Nanobody mutants against a gammaproteobacterial rhodanese-related sulfurtransferase

Target sulfurtransferase: MTRFARRTFHDIRAALLDSREVALVDVREEDPFAQAHPLFAANLPLSKLELEVFARIPRRDTAITLYDDGEGLAQIAAQRLVDFGYLDVALLDGCLAGWRETGGGTHGFFVI

Starting nanobody, numbered sequentially rather than by an antibody scheme: EVQLVESGGGLVQAGGSLRLSCVASGIMIDDAIMAWYRQPPGNERDWVATIYQDLTAYADSVKGRFTVSRDNAKNTLYLQMNSLEPEDTATYYCWDYLRDIWGQGTLVTVSS

Computed backbone of the complex, before any changes:
Amino acid sequence: MTRFARRTFHDIRAALLDSREVALVDVREEDPFAQAHPLFAANLPLSKLELEVFARIPRRDTAITLYDDGEGLAQIAAQRLVDFGYLDVALLDGCLAGWRETGGGTHGFFVI
Amino acid sequence: EVQLVESGGGLVQAGGSLRLSCVASGIMIDDAIMAWYRQPPGNERDWVATIYQDLTAYADSVKGRFTVSRDNAKNTLYLQMNSLEPEDTATYYCWDYLRDIWGQGTLVTVSS
């Protein structure tokens, strides 16, 4: 049973405002940007994770926050990234659905 | 034709156990992303568990009590449910994520 830290929209906003290197990653097969935080999310499907992650996120110390839309994909992807040697892997608190409910209606919450 | 058929539901006392089965036909589930969802009476479907290859993920509400597994030789997905609570009462569905195929569901009722 692997437990991962949870990050909120507030935590991600703070990292962006502090110009820290962070990766917000959608692990679904669908386009992540229709419903997600617009400019900083990247789509890296769970089915393609082993093929693409090392090129897309080359530093093992990048702070990675994974999300899905409540399908359990992000938890599985997080375990694989830890197995690959990524050091700072977390899940988005509330998944995409929670993010849409707060992030979409909290455009002023993200002061960017 | 691709079908998923759940079985194993029924009436059980709180604290009891049940094992649900989801038999797939027309597809092989051995390397599929498969999930269990449940729909409590009068509510939306809630995610329960996901399995992909040798990795699993669980909703917080069922973690430690439910176990998802599969038998590739029988092309069958399982959900072992232990320490059942009345709040686990729902129709349980299996789901093939990539094909977006659902079974018809099997009702689990947990009495207090």

All structures and effects on binding below were computed predictions, and none was measured.

1. Grafting leucine 55 to alanine and alanine 57 to isoleucine onto the starting nanobody, the first incumbent, greatly loosened its predicted grip on the target. Both positions lay in CDR2. The binder's Leu55 had rested against target Ile76, Gln79 and Arg80 along a helix, with Ala57 tucked against target Gly72, Gln75 and Ile76. The mutant could not be placed reliably on the target. Alanine may have left a gap at one position while isoleucine crowded the other, but their effects could not be separated. Both were discarded.

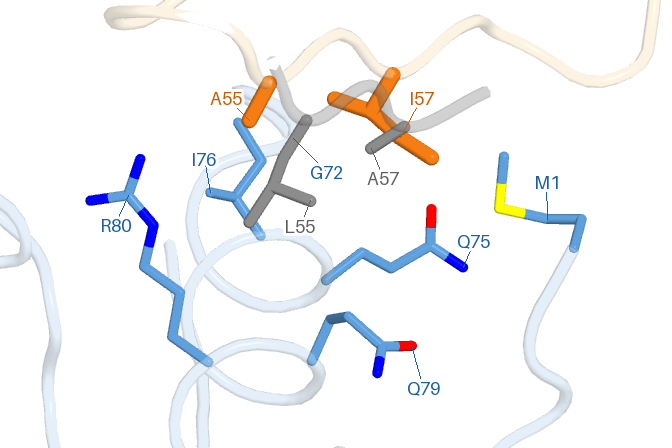
Leucine 55 to alanine and alanine 57 to isoleucine beside target Gly72, Gln75, Ile76, Gln79 and Arg80, with old side chains in gray, new ones in orange and target residues in blue. Only one of the repeated predictions is pictured each time, with dashes for its possible hydrogen bonds; a bond that most other predictions lack is treated as absent in the text.

2. With isoleucine 33 to leucine, the modelled complex seemed far more loosely bound. The binder's Ile33, in CDR1, had made a hydrophobic contact with target Leu46, and no dependable binding arrangement emerged with leucine. The two side chains have the same size but branch at different carbons, which suggested that this site was sensitive to shape. Ile33 stayed.

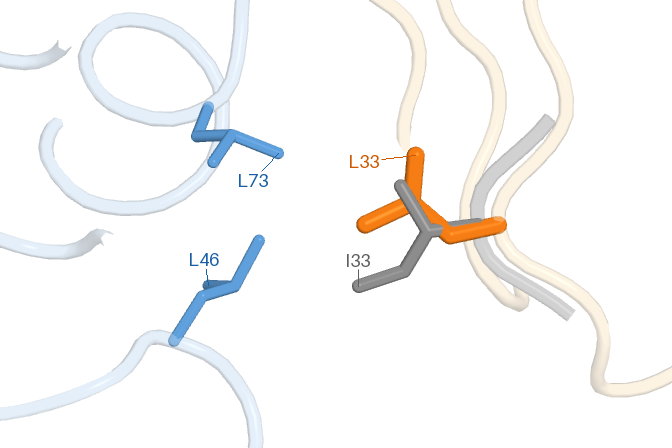
Isoleucine 33 to leucine, shown with target Leu46 and Leu73.

3. The form of the binder carrying tyrosine 52 to aspartate and leucine 55 to lysine was predicted to grip the target far less tightly. In the incumbent, the CDR2 ring of Tyr52 lay against target Leu46 and Ile76, and Leu55 also covered that Ile76. The mutant's position on the target was uncertain. Burying charges on a hydrophobic patch is costly, and the lysine might also have been repelled by target Arg80. Either mutation could have been responsible, and neither was kept.

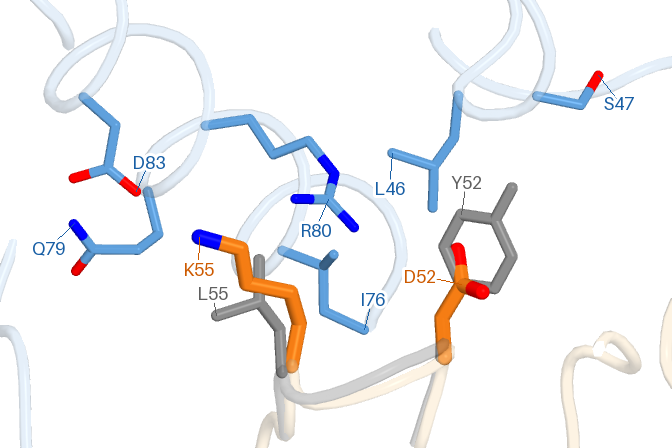
Tyrosine 52 to aspartate and leucine 55 to lysine, laid onto the incumbent's pose near target Leu46, Ile76, Gln79 and Arg80.

4. Together, methionine 34 to isoleucine, tyrosine 52 to phenylalanine and leucine 98 to tyrosine made the binder bind about the same in the prediction. Position 34, in CDR1, had no consistent contact with the target before or after. Phe52 preserved the contacts with target Leu46 and Ile76, and Tyr98 in CDR3 leaned on target Glu29 as leucine had. The binder's Leu55 lost touch with target Gln79, but the interface was largely preserved, and the incumbent remained.

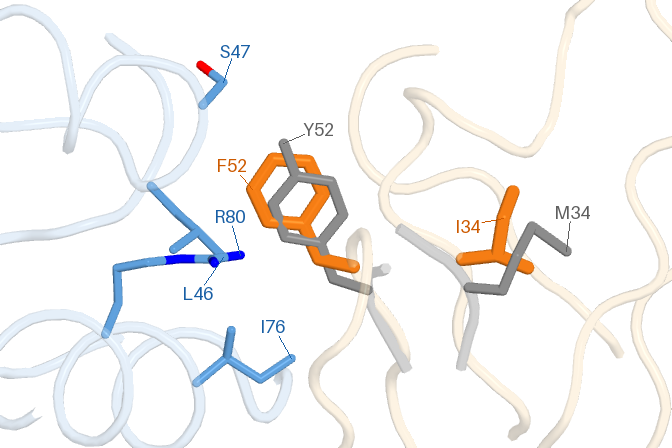
Tyrosine 52 to phenylalanine and methionine 34 to isoleucine, shown with target Leu46, Ser47, Ile76 and Arg80.

5. Grafting tyrosine 52 to tryptophan onto the incumbent loosened its predicted grip. The binder's tyrosine had fitted against target Leu46 and Ile76, whereas the tryptophan mutant had no well-defined placement. Tryptophan is also aromatic, so the likely difficulty was fitting its larger double ring into that space. It was not carried forward.

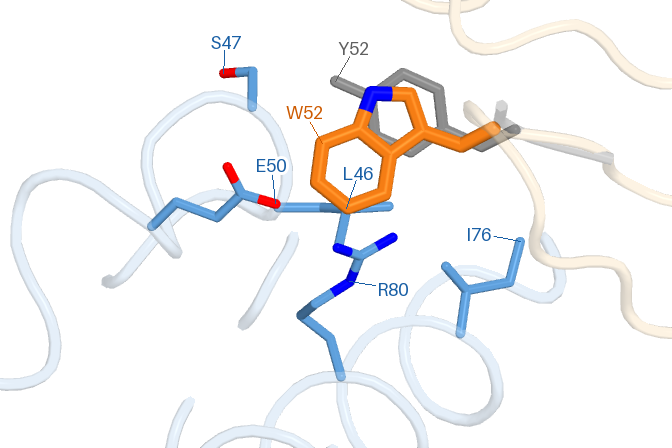
Tyrosine 52 to tryptophan among target Leu46, Ser47, Glu50, Ile76 and Arg80.

6. With tyrosine 52 to phenylalanine alone, the computed complex seemed about as tightly bound as before. The binder's ring still met target Leu46 and Ile76. Since phenylalanine lacks only the hydroxyl, the six-membered ring appeared to do most of the work here. The incumbent kept its tyrosine.

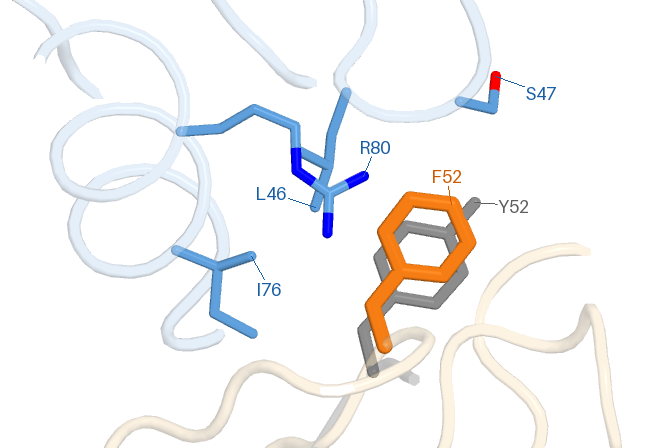
Tyrosine 52 to phenylalanine near target Leu46, Ser47, Ile76 and Arg80.

7. The isoleucine 33 to valine form of the binder was expected to grip the target much less tightly. Where the binder's Ile33 had touched target Leu46, valine gave no trustworthy complex to inspect. Valine keeps isoleucine's branching but is a carbon shorter. Taken with the leucine mutant, this suggested that the site needed both the reach and the shape of isoleucine, which was retained.

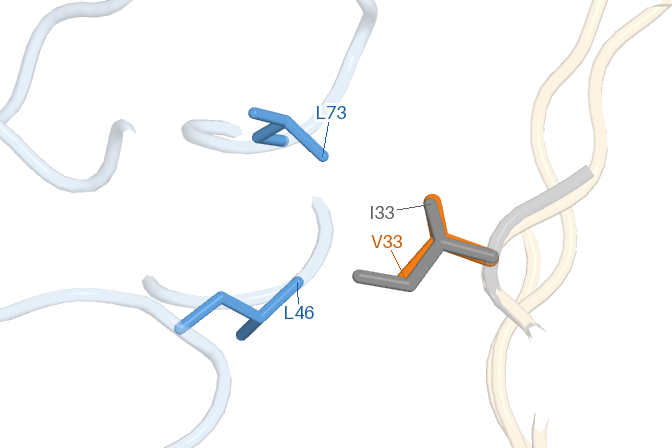
Isoleucine 33 to valine, shown with target Leu46 and Leu73.

8. Alanine 32 to threonine made the nanobody bind the target better in the prediction. Neither side chain at this CDR1 position touched the target consistently, so the contacts did not explain the gain. Threonine might have steadied the loop that presents the binder's neighbouring Ile33, though that was conjecture. This mutant became the incumbent.

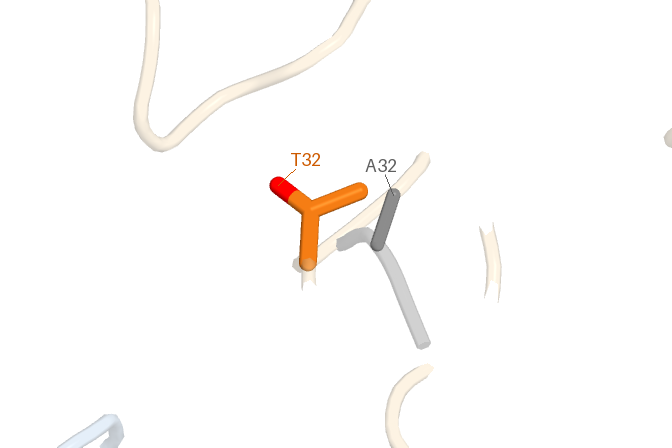
Alanine 32 to threonine, with no target residue near enough to be drawn.

9. Grafting threonine 56 to leucine and tyrosine 97 to phenylalanine onto the new incumbent sharply loosened its modelled grip. The binder's Thr56, in CDR2, had only grazed target Ile76. Its Tyr97, in CDR3, had lain against target Glu29 and Leu73 and hydrogen-bonded to the Glu29 backbone. The mutant did not dock convincingly. Phenylalanine would keep a bulky ring there with no hydroxyl to pair with the backbone, but the leucine could also have disturbed CDR2. Both were dropped.

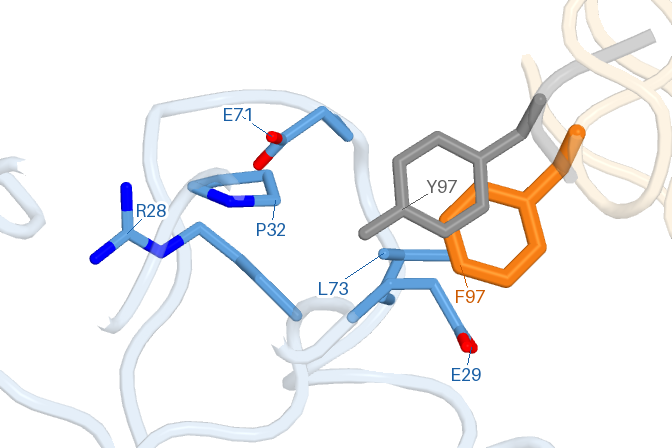
Tyrosine 97 to phenylalanine near target Arg28, Glu29, Pro32, Glu71 and Leu73.

10. With isoleucine 51 to histidine, leucine 55 to valine and tyrosine 97 to phenylalanine, the predicted complex seemed far more loosely bound. The binder's Ile51, in CDR2, had brushed target Ile76, while Leu55 covered the target helix and Tyr97 bonded to the backbone of target Glu29. No reliable arrangement was found for the mutant. Valine might have fallen short of the helix, and Phe97 again appeared in a poor mutant, but no single cause was isolated. The incumbent stood.

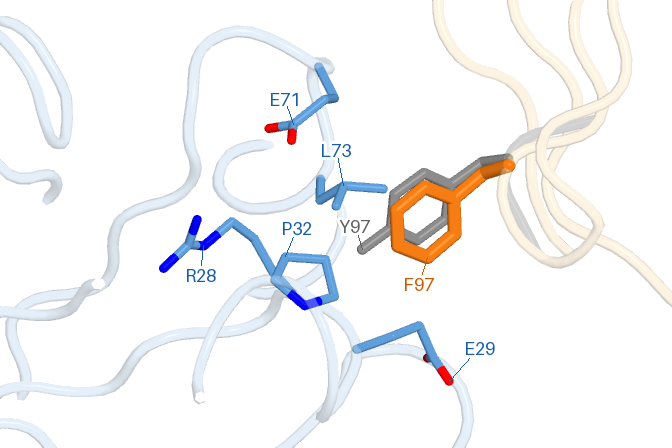
Tyrosine 97 to phenylalanine, laid onto the incumbent's pose near target Arg28, Glu29 and Leu73.

11. The leucine 55 to glycine form of the binder was computed to grip the target far less tightly. Glycine removed the side chain that had spanned target Ile76, Gln79 and Arg80, and the binding mode became uncertain. Lost hydrophobic coverage was a likely cause, perhaps along with a more flexible CDR2. This single mutation showed that the binder's Leu55 mattered by itself, and the leucine stayed.

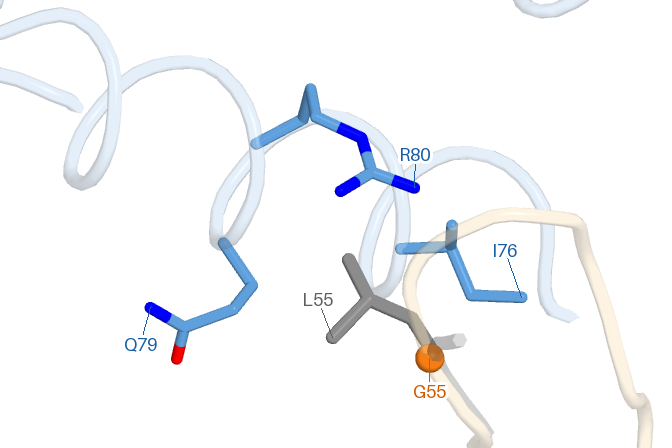
Leucine 55 to glycine, laid onto the incumbent's pose beside target Ile76, Gln79 and Arg80.

12. Tyrosine 52 to phenylalanine, now alongside Thr32, left the nanobody's predicted binding about the same. The ring kept its contacts with target Leu46 and Ile76 and also reached target Ser47. That addition brought no evident benefit, and the hydroxyl again seemed dispensable. The incumbent was unchanged.

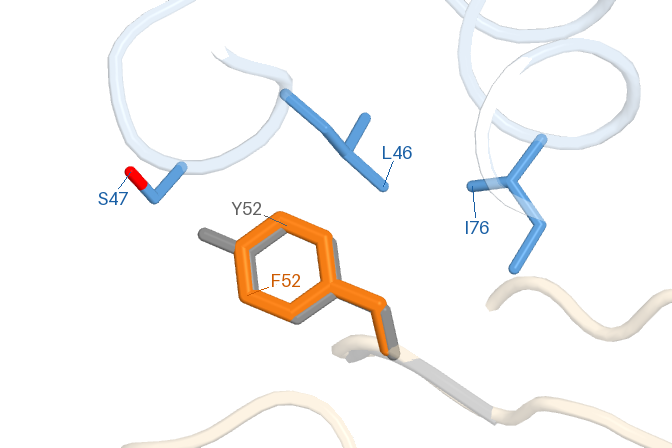
Tyrosine 52 to phenylalanine with target Leu46, Ser47 and Ile76.

13. Grafting isoleucine 51 to threonine and alanine 57 to serine onto the incumbent improved its predicted grip. Thr51 skimmed target Ile76, just as isoleucine had. The binder's Ala57 had touched target Gln75 and Ile76; Ser57 kept the former and hydrogen-bonded to the backbone of target Gly72. Elsewhere, the binder's Thr50 gained contact with target Gly72 and its Leu55 with target Met1, while its Lys63 came near the like-charged target Arg3. A small hydroxyl-bearing side chain plausibly suited the exposed backbone, although Thr51 might have shared the credit. Both mutations were carried forward.

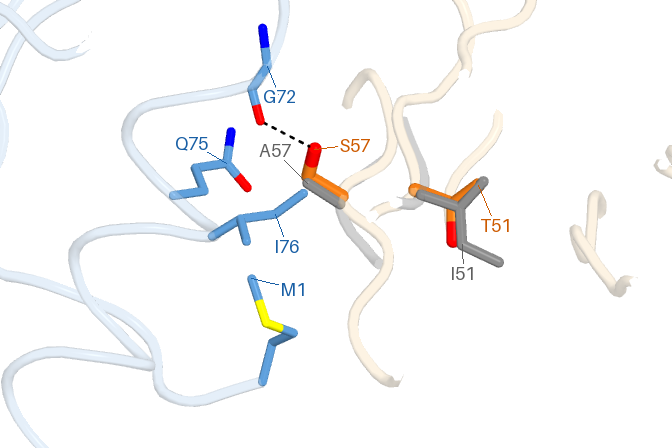
Alanine 57 to serine and isoleucine 51 to threonine, shown with target Met1, Gly72, Gln75 and Ile76.

14. With threonine 51 back to isoleucine, tyrosine 52 to phenylalanine and glutamine 53 to arginine, the modelled complex seemed much more loosely bound. Position 51 still just reached target Ile76, but Phe52 touched target Leu46 and Ser47 and no longer Ile76. In CDR2, Gln53 had hydrogen-bonded to target Arg80, whereas Arg53 formed a salt bridge with target Glu50. The binder's Leu55 also left target Met1, its Leu98 left target Ser47, and its Lys63 moved away from target Arg3. As phenylalanine had been tolerated before, suspicion fell on the reversion or on the arginine, which brought positive charge near target Arg80. The new salt bridge did not rescue the mutant, and it was discarded.

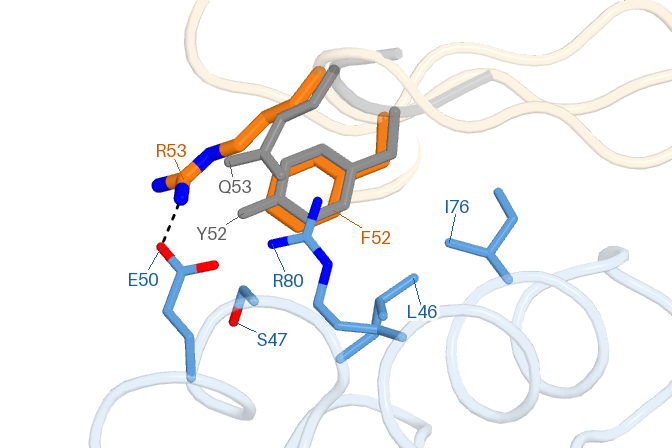
Tyrosine 52 to phenylalanine and glutamine 53 to arginine near target Leu46, Ser47, Glu50, Ile76 and Arg80.

15. The form of the binder with tyrosine 58 to lysine, tyrosine 97 to valine and leucine 98 to lysine was predicted to grip the target more tightly. At position 58, in CDR2, a faint contact with target Gln75 disappeared. Val97 stayed against target Leu73 but gave up tyrosine's packing and hydrogen bond with target Glu29. Lys98 only brushed target Glu29 and Ser47, where leucine had rested more fully. Meanwhile the binder's Ile33 gained contact with target Ser47, and its Lys63 was no longer close to target Arg3. A smaller residue at 97 may have let the binder settle differently, and lysine may have suited the acidic surroundings of target Glu29, though no salt bridge appeared. The tyrosine's hydrogen bond was evidently not essential in this combination. All three mutations entered the incumbent.

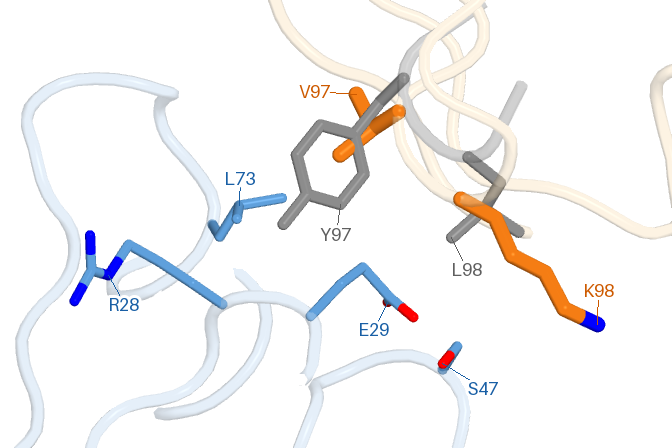
Tyrosine 97 to valine and leucine 98 to lysine near target Arg28, Glu29, Ser47 and Leu73.

16. Reverting serine 57 to alanine, valine 97 to tyrosine and lysine 98 to leucine made the binder bind worse in the prediction. Ala57 touched target Gly72, Gln75 and Ile76 but lost serine's hydrogen bond to the Gly72 backbone. Tyr97 regained its bond and packing with target Glu29, and Leu98 again rested on target Glu29 and Ser47, while the binder's Ile33 lost that Ser47 contact. Restoring the CDR3 contacts thus did not offset what was lost. Since Thr51 and Lys58 remained, at least one of the reverted residues appeared to have been helping. The incumbent held.

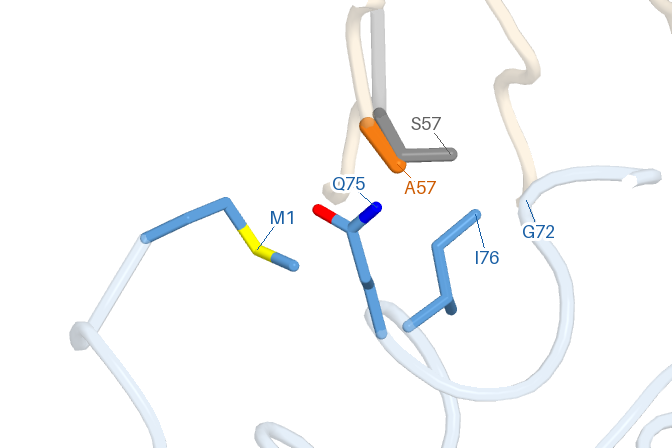
Serine 57 to alanine beside target Met1, Gly72, Gln75 and Ile76.

The best design overall was mutant 15, predicted to bind far better than the starting nanobody, with moderate confidence in its modelled interface. It carried Thr32, Thr51, Ser57, Lys58, Val97 and Lys98.

Final nanobody: EVQLVESGGGLVQAGGSLRLSCVASGIMIDDTIMAWYRQPPGNERDWVATTYQDLTSKADSVKGRFTVSRDNAKNTLYLQMNSLEPEDTATYYCWDVKRDIWGQGTLVTVSS

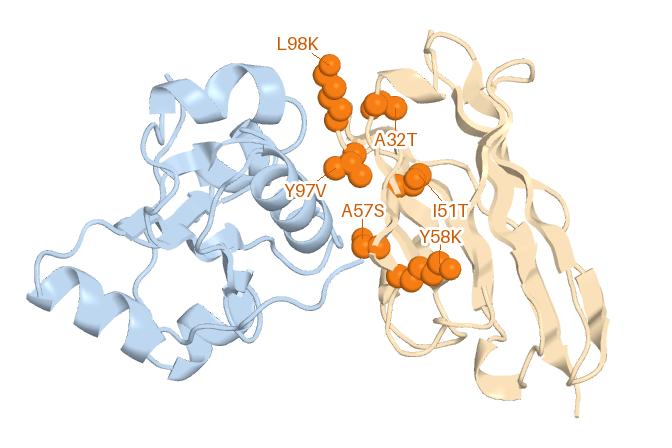
The whole final complex, with the target in pale blue, the binder in pale orange and side chains that differ from the start as orange spheres.

The predictions favored a closely fitted hydrophobic core on the binder: isoleucine at 33 against target Leu46, Ser47 and Leu73, tyrosine or phenylalanine at 52 against target Leu46 and Ile76, and leucine at 55 along target Ile76, Gln79 and Arg80. Polar contacts surrounded it. The binder's Ser57 bonded to the backbone of target Gly72, and its Gln53 and Asp54 met target Arg80 with a hydrogen bond and a salt bridge. Its Trp47 and Thr50 bonded to the backbone of target Glu71, which Trp95 also touched. Positions 47, 50, 54 and 95 were never varied, so their preferences remained untested. Threonine was favored at 32 for reasons the contacts did not reveal, while Thr51 and Ser57 were favored as a pair, and Lys58, Val97 and Lys98 as a set, with the valine on target Leu73.

The predictions argued against even conservative swaps at binder position 33, tryptophan at 52 and glycine at 55. With less certainty, since these came only in combinations, they also disfavored charges at 52 or 55, alanine or valine at 55, isoleucine at 57, arginine at 53 and phenylalanine at 97.